A nanobody against a cation transporter from Halomonadaceae

A glutamate sits on an exposed strand of this target, a cation transporter from Halomonadaceae, with histidines, a valine and a leucine nearby. Its negative charge lies among side chains that offer both hydrogen bonds and greasy surface. The binder is a nanobody, and its residues are numbered sequentially, without an antibody numbering scheme.

The target, possibly one domain of the protein: MELQQLRRAVREQADLEIHVVRHTGSQLYQVECLPTDGESQLLRRSGKPKLYRSLDAAEDDLRQAGVHRAWLVHQVPNDEVVGRPPNYHHPLTSRIPLSF

The starting nanobody: EVQLQASGGGFVQPGGSLRLSCAASGYIGSIYSIGWFRQAPGKEREFVSAIRLSEPERTYYADSVKGRFTISRDNSKNTVYLQMNSLRAEDTATYYCAPTLLPGLYRAEESYSYWGQGTQVTVSS

The predicted pose of the binder on its target:
């Protein structure tokens, strides 16, 4: 989904869910758009996934498109290859509500 | 390093069913999604199905398997399954599972890393 298309999508889809996903290790962010029906899409600029260097930069683009609430999503950072006890629960991601 | 183990392959008649498993050994952090791909001899590896593991969970299917295959995850988050029903001769392939670390490119083979051993599925009478 191109950034210009996001404004229309936000107006037309009241239940469009927006996730700001923080990359593990690189401090970069991407925006994933999740409609209730259909496939999720990355926010793009000129055909390429748009990468943001800060949360503020992502929120600025989203605010201009009429988005004021989203989820900040990040991976649990752990790259050790060590056996764990059986039945260990470990969250794959976590979500923090954003308002801006 | 994440390692994923695909298993559950075998021989089955046309119209039959198999359930493949994809289990992470050890630590499973940094995984955004898990995808299934398959490769028949002499062909390129092709997308089969993927599951987005972040909330909300979402599933994706190649057109050739929609309605016949179902991807799911168990409650422990350690295992992803591919239920394959109504199998056909053209489903014969080595099936691979692999993780992504990035969102939104669930169908693209290049988004996946740490390819493990595959499991053979053979559909023949």
């Amino acid at each position: 989904m191109e950034l210009q298309q996001l404004r229309r999508a936000v107006r037309e889809q009241a239940d469009l869910e927006i996730h700001v996903v923080r990359h593990t290790g690189s401090q970069l962010y991407q925006v994933e758009c999740l409609p209730t029906d259909g496939e999720s899409q990355l926010l793009r600029r000129s055909g390429k996934p748009k990468l943001y260097r800060s949360l503020d930069a992502a929120e600025d683009d989203l605010r201009q498109a009429g988005v004021h609430r989203a989820w900040l999503v990040h991976q649990v950072p752990n790259d050790e290859v060590v056996g764990r006890p059986p039945n260990y629960h470990h969250p794959l991601t976590s979500r923090i509500p954003l308002s801006f | 390093e994440v390692q994923l183990q695909a298993s559950g392959g075998g021989f089955v008649q046309p119209g039959g069913s198999l359930r493949l498993s994809c289990a992470a050994s050890g630590y499973i952090g940094s995984i955004y999604s898990i995808g299934w791909f398959r490769q028949a001899p002499g062909k390129e590896r092709e997308f089969v199905s993927a599951i987005r593991l972040s909330e909300p969970e979402r599933t994706y299917y190649a057109d050739s398997v929609k309605g016949r295959f179902t991807i799911s995850r168990d409650n422990s988050k350690n295992t992803v399954y591919l239920q394959m029903n109504s199998l056909r001769a053209e489903d014969t392939a080595t099936y691979y599972c692999a993780p992504t670390l990035l969102p939104g490119l669930y169908r693209a083979e290049e988004s996946y890393s740490y390819w493990g051993q595959g499991t053979q599925v053979t559909v023949s009478s």

Every structure and binding effect here is a model's prediction, and none is an experimental finding.

At the start, the target's Glu32 forms a salt bridge with the binder's Arg52 and hydrogen bonds with its Tyr32 and Tyr106. The binder's three variable loops, CDR1, CDR2 and CDR3, spread around this point. Each mutant is built on and compared with the best design so far, called the reference, and every change is made in the binder.

The first mutant changes proline 103 to tryptophan in CDR3, and predicted affinity is lower. The proline rests against the target's Val21, Glu32 and Leu42, whereas the mutant cannot be placed reliably on the target. A large indole ring may not fit where the compact proline does, and the loop also loses a backbone restraint.

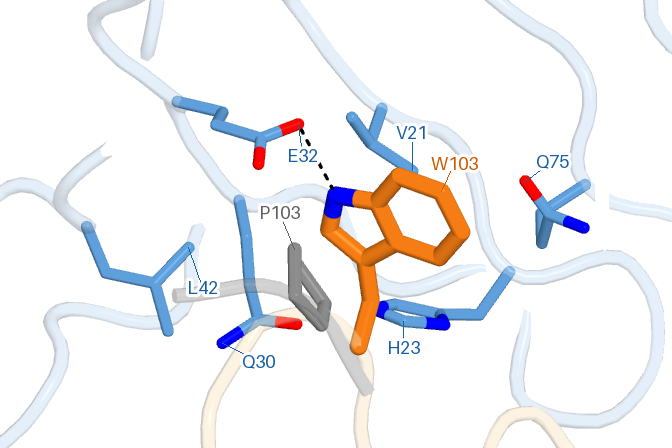
Proline 103 to tryptophan near target Val21, Glu32 and Leu42, with the old side chain gray, the new one orange and the target's residues blue. Throughout, dashed lines are the polar contacts of just the one model drawn; a bond that most other predictions lack is treated as absent in the text.

Changing leucine 53 to phenylalanine in CDR2 and tyrosine 106 to phenylalanine in CDR3 brings computed binding down. Leu53 has no lasting target contact, but Tyr106 hydrogen bonds to the target's Glu32 through the hydroxyl that phenylalanine lacks. That loss is a plausible cause, though the mutant has no dependable bound structure and the two changes cannot be separated.

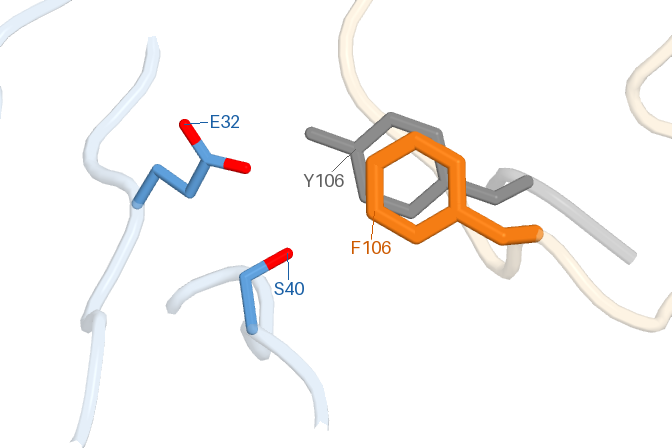
Tyrosine 106 to phenylalanine, with target Glu32 and Ser40.

Leucine 53 to lysine, together with leucine 105 to isoleucine in CDR3, is predicted to be very harmful. Leu105 only grazes the target's Leu42 and Arg44, and Leu53 contributes no regular contact, yet the model no longer settles on a binding position. The old contacts do not explain so large a drop.

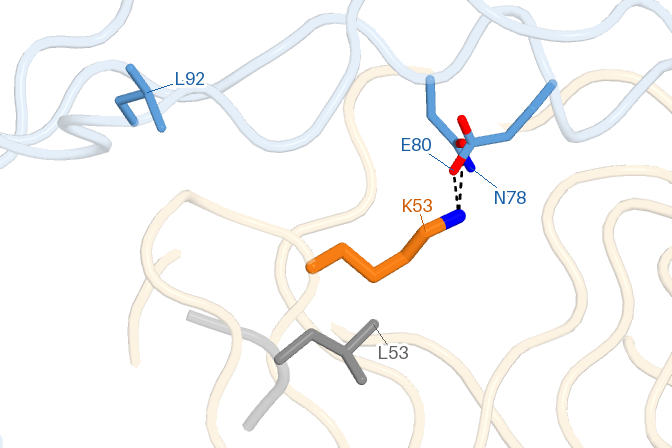
Leucine 53 to lysine, with target Asn78, Glu80 and Leu92.

With isoleucine 31 to leucine in CDR1 and leucine 53 to valine, predicted affinity is much lower. Ile31 just brushes the target's Gln75, and the mutant's placement is uncertain. Both swaps stay hydrophobic but move a branch point in the side chain, so one or both may disturb the shape of the loops.

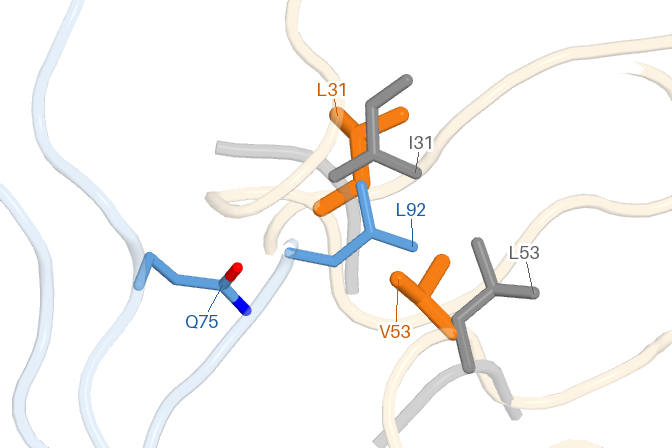
Isoleucine 31 to leucine and leucine 53 to valine, overlaid on the reference's pose, with target Gln75 and Leu92.

Computed binding falls sharply when CDR2 takes arginine 58 to phenylalanine. The arginine lies along the target's Leu34 and hydrogen bonds to the backbone of its Pro35. Phenylalanine could offer hydrophobic contact but cannot donate that bond, which may be why no convincing complex emerges.

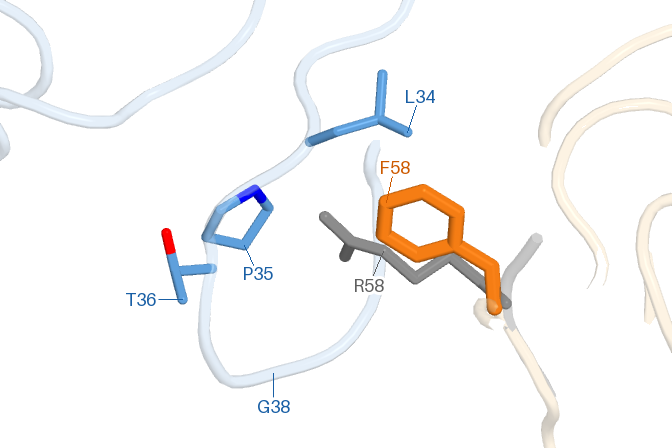
Arginine 58 to phenylalanine, overlaid on the reference's pose, with target Leu34, Pro35, Thr36 and Gly38.

Glycine 29 to valine, in CDR1, is predicted to be harmless but no real help. The glycine skims the target's Asn78, while valine settles against the target's Pro77. The binder's Tyr27 meanwhile loses its own contact with that asparagine, so gain and loss seem to cancel. The starting design remains the reference.

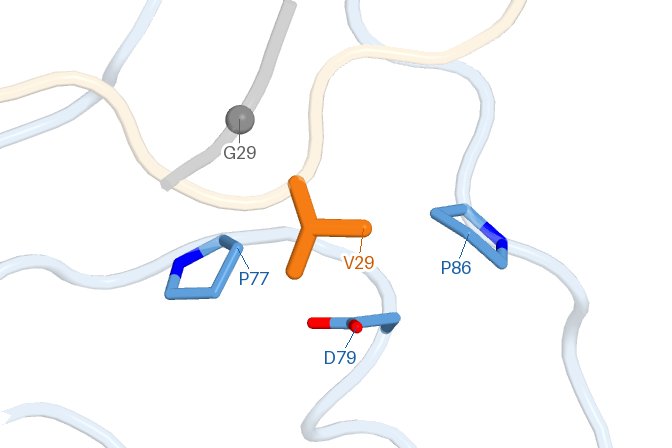
Glycine 29 to valine, with the old binder overlaid on the new pose, beside target Pro77, Asp79 and Pro86.

For isoleucine 28 to tyrosine in CDR1 plus arginine 52 to histidine in CDR2, predicted affinity is far lower. Ile28 has no consistent partner. Arg52, besides its salt bridge to the target's Glu32, hydrogen bonds to His19 and leans on Leu34. Histidine is shorter and mostly neutral, so it would struggle to do the same, but the mutant's binding position is unresolved and either change could be responsible.

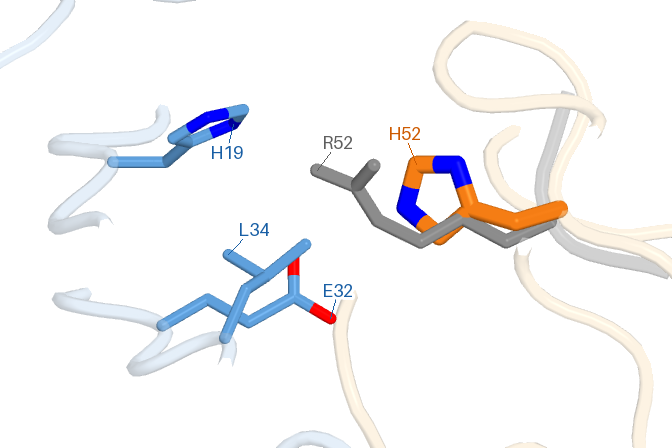
Arginine 52 to histidine, overlaid on the reference's pose, with target His19, Glu32 and Leu34.

Serine 30 to tyrosine in CDR1 comes with leucine 105 to asparagine, and computed binding goes up. The serine lightly touches the target's Thr24 and the stretch from Gln75 to Asn78, while the tyrosine only brushes Gln75. Asn105 gives up the leucine's faint contacts. The contacts do not account for the gain, and neither change can claim it alone. Both are carried forward in the new reference.

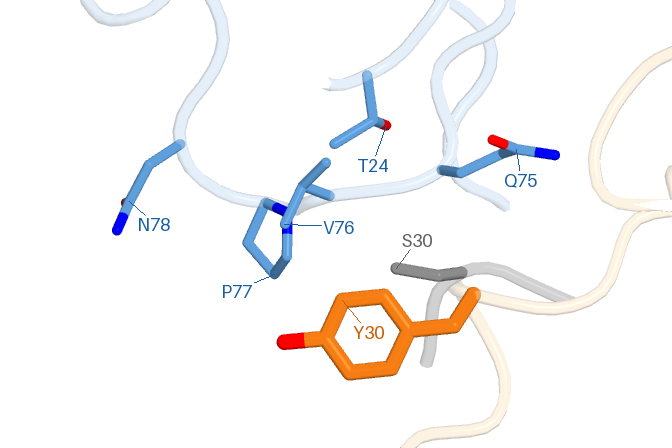
Serine 30 to tyrosine, with target Thr24, Gln75, Val76, Pro77 and Asn78.

In CDR3, arginine 107 to tryptophan is predicted to do great harm. The arginine lies against the target's Glu39 and forms a salt bridge with it, and the mutant finds no trustworthy position. A bulky, neutral ring is probably a poor substitute for a flexible positive charge opposite this acidic loop residue.

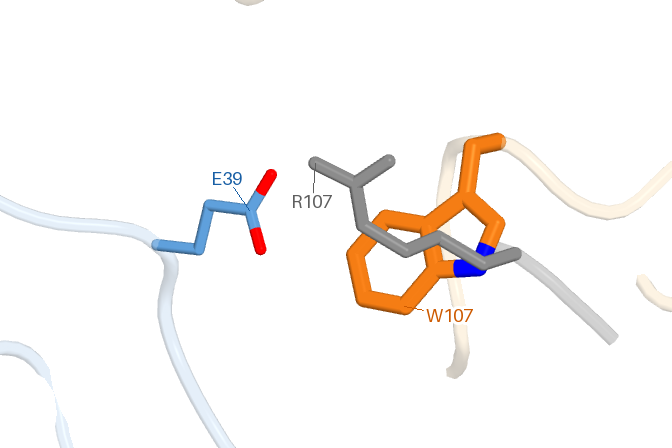
Arginine 107 to tryptophan, with target Glu39.

Predicted affinity is higher with leucine 102 to tyrosine, also in CDR3. Both side chains sit against the target's His23, but with tyrosine the neighbouring Pro103 leaves the target's Leu42, meets its Gln30 and makes a backbone hydrogen bond to it. The flat aromatic ring may suit the histidine better and seat the loop where that bond can form. This mutant becomes the reference.

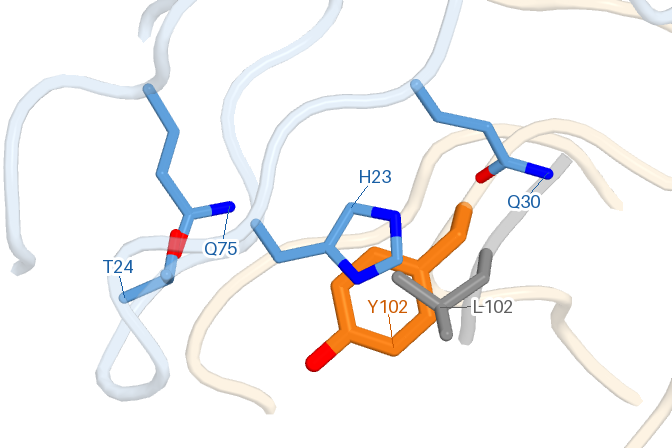
Leucine 102 to tyrosine, with target His23, Thr24, Gln30 and Gln75.

Arginine 52 to isoleucine and glutamate 55 to proline, both in CDR2, leave computed binding about level. Ile52 keeps none of the arginine's contacts. Glu55 had a salt bridge and a backbone hydrogen bond with the target's Arg95, whereas Pro55 rests on the target's Thr93.

The surroundings rearrange. The binder's Arg58 releases the backbone of the target's Pro35 and Gly38, takes over the salt bridge to Glu32 and hydrogen bonds to Ser40. The binder's Tyr60 gains a bond to the Ser40 backbone, and Pro103 loses its close fit against Gln30. This suggests that Glu32 needs a positive partner, which need not come from position 52. The reference is unchanged.

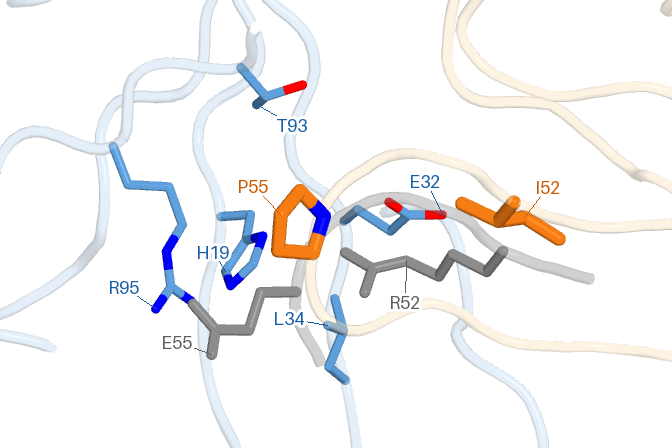
Glutamate 55 to proline and arginine 52 to isoleucine, with target His19, Glu32, Leu34, Thr93 and Arg95.

Proline 56 to alanine, in the same loop, makes predicted affinity much lower. The proline sits firmly on the target's Leu34, while alanine only skims Glu17, His19, Leu34 and Arg95. The whole binder shifts, losing the backbone hydrogen bonds from Glu55 to the target's Arg95 and from Pro103 to its Gln30. The ring probably both covers the leucine and holds CDR2 in shape.

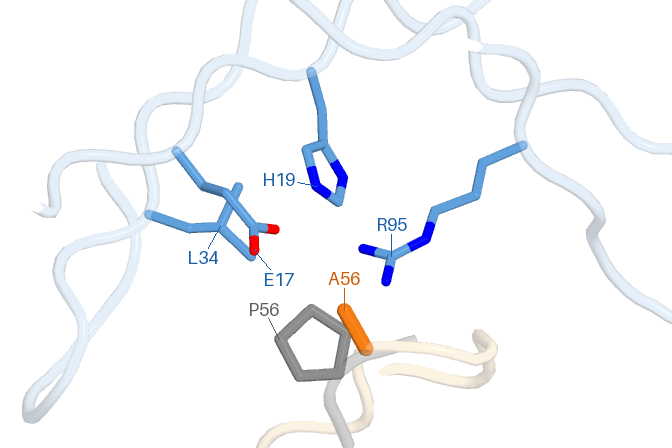
Proline 56 to alanine, with target Glu17, His19, Leu34 and Arg95.

Computed binding goes down with tyrosine 102 to serine. Serine still touches the target's His23, but Pro103 loses both its contact and its hydrogen bond with the target's Gln30. Leucine did not support those either, which suggests that reaching His23 is not enough and that the larger ring helps position the loop.

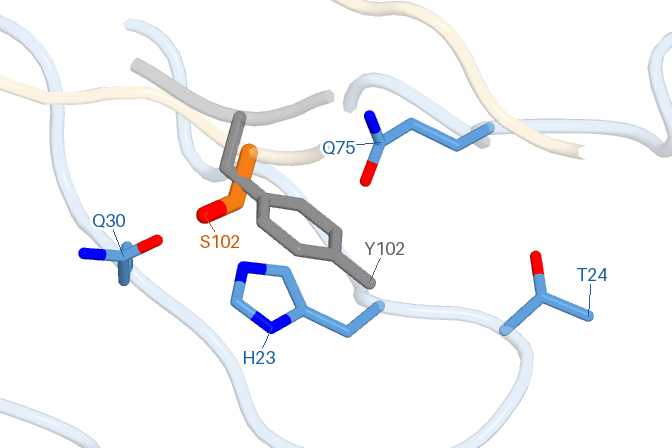
Tyrosine 102 to serine, with target His23, Thr24, Gln30 and Gln75.

On its own, isoleucine 31 to phenylalanine is predicted to be severely harmful. The isoleucine makes only glancing contact with the target's Gln75 and Pro91, too little to explain why the mutant cannot be placed with confidence. Alongside the earlier pair containing Leu31, this hints that isoleucine's shape matters to CDR1.

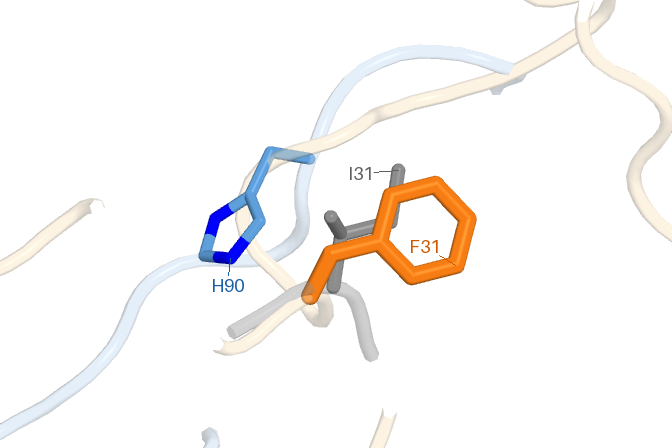
Isoleucine 31 to phenylalanine, overlaid on the reference's pose, with target His90.

When proline 103 is changed to leucine, predicted affinity is far lower. The proline now fits against the target's Val21, Gln30 and Glu32, with its backbone bonded to Gln30, and leucine yields no reliable complex. As with tryptophan, hydrophobic character alone seems unable to replace a small, rigid ring.

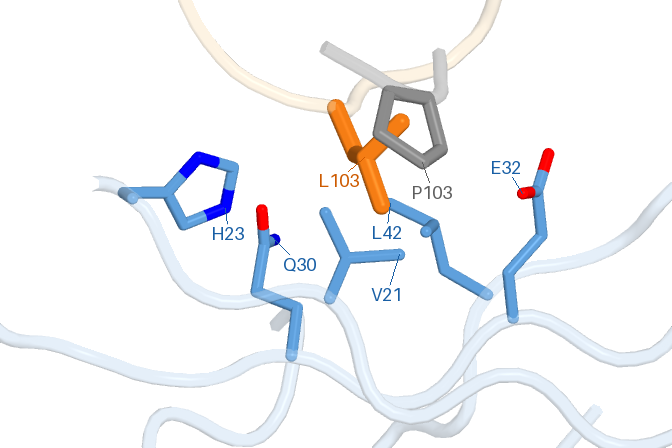
Proline 103 to leucine, with target Val21, His23, Gln30, Glu32 and Leu42.

Next door, glycine 104 to serine is predicted to be helpful. Either residue only grazes the target's Leu42, and the new contacts appear elsewhere: the binder's Tyr30 meets the target's Pro77, and the binder's framework Asn78 meets the target's Asn87. Serine restricts the backbone more than glycine, so it may steady CDR3 and adjust how the nanobody sits. It is kept in the new reference.

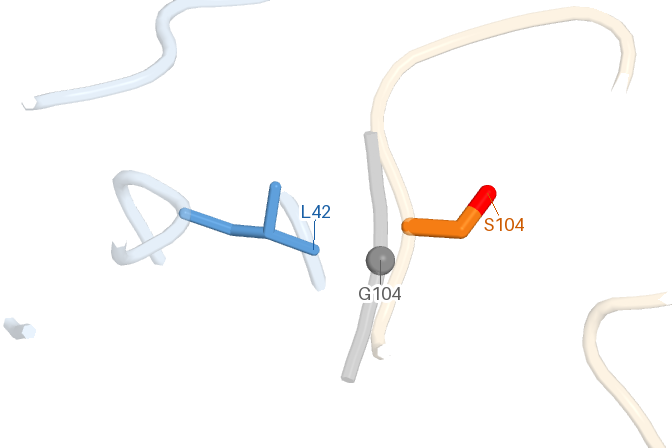
Glycine 104 to serine, with target Leu42.

Arginine 52 to methionine with asparagine 105 to serine sends computed binding steeply down. Asn105 is only just in reach of the target's Leu42, while Arg52 engages its His19, Glu32 and Leu34. Methionine is long but uncharged, and the mutant's placement is too uncertain to show whether Arg58 steps in, as it does in the isoleucine and proline pair. An unpartnered Glu32 is one possible cause, though the serine may contribute.

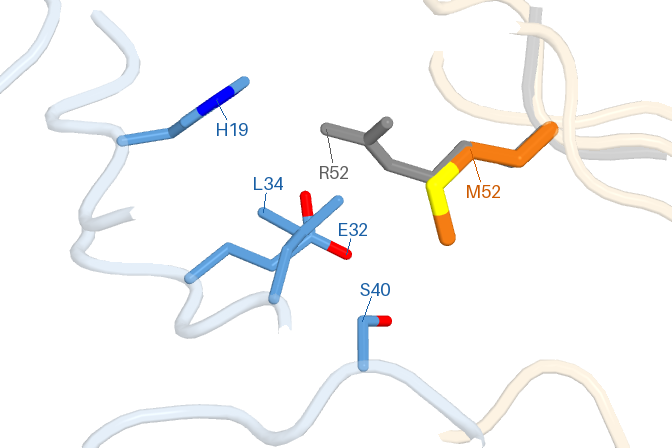
Arginine 52 to methionine, overlaid on the reference's pose, with target His19, Glu32, Leu34 and Ser40.

The best design overall carries serine 30 to tyrosine, leucine 102 to tyrosine, glycine 104 to serine and leucine 105 to asparagine. Its predicted affinity is far higher than that of the start, and its interface is modelled with confidence.

Its sequence: EVQLQASGGGFVQPGGSLRLSCAASGYIGYIYSIGWFRQAPGKEREFVSAIRLSEPERTYYADSVKGRFTISRDNSKNTVYLQMNSLRAEDTATYYCAPTLYPSNYRAEESYSYWGQGTQVTVSS

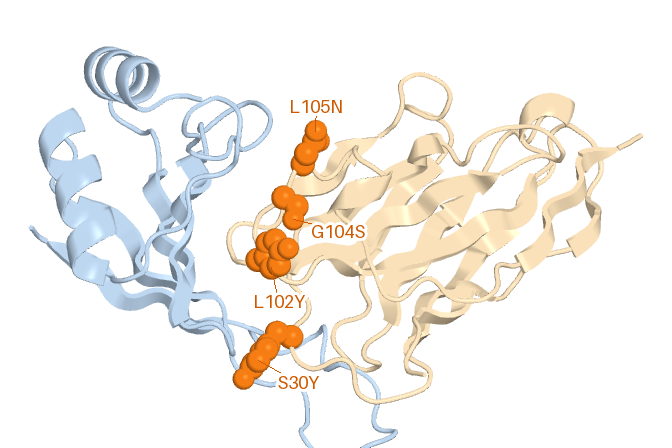
The final complex, with the target pale blue, the binder pale orange and the side chains that differ from the start as orange spheres.

In this complex, Tyr30 lies across the target's Thr24, Gln75, Val76 and Pro77. The target's Tyr88 nestles against the binder's Ile31, Ile34 and Val80, and its His89 hydrogen bonds to the backbone of framework residues Asp74, Lys77 and Asn78.

For this target, the predictions favor a positive charge and tyrosine hydroxyls around its Glu32, supplied here by the binder's Arg52, Tyr32 and Tyr106. They favor arginine at binder position 58, for the backbone of the target's Pro35 and Gly38, and at 107, opposite its Glu39. Prolines suit positions 56 and 103, over the target's Leu34 and Val21, and tyrosine suits 102, against its His23. At the edges, they favor isoleucine at 31, serine at 104, and Tyr30 and Asn105 as a pair. They argue against replacing either proline, putting aromatic rings at 31, 58 or 107, or removing Arg52 without another charge to meet Glu32. Leu53 is best left alone too, though it is only ever changed in pairs.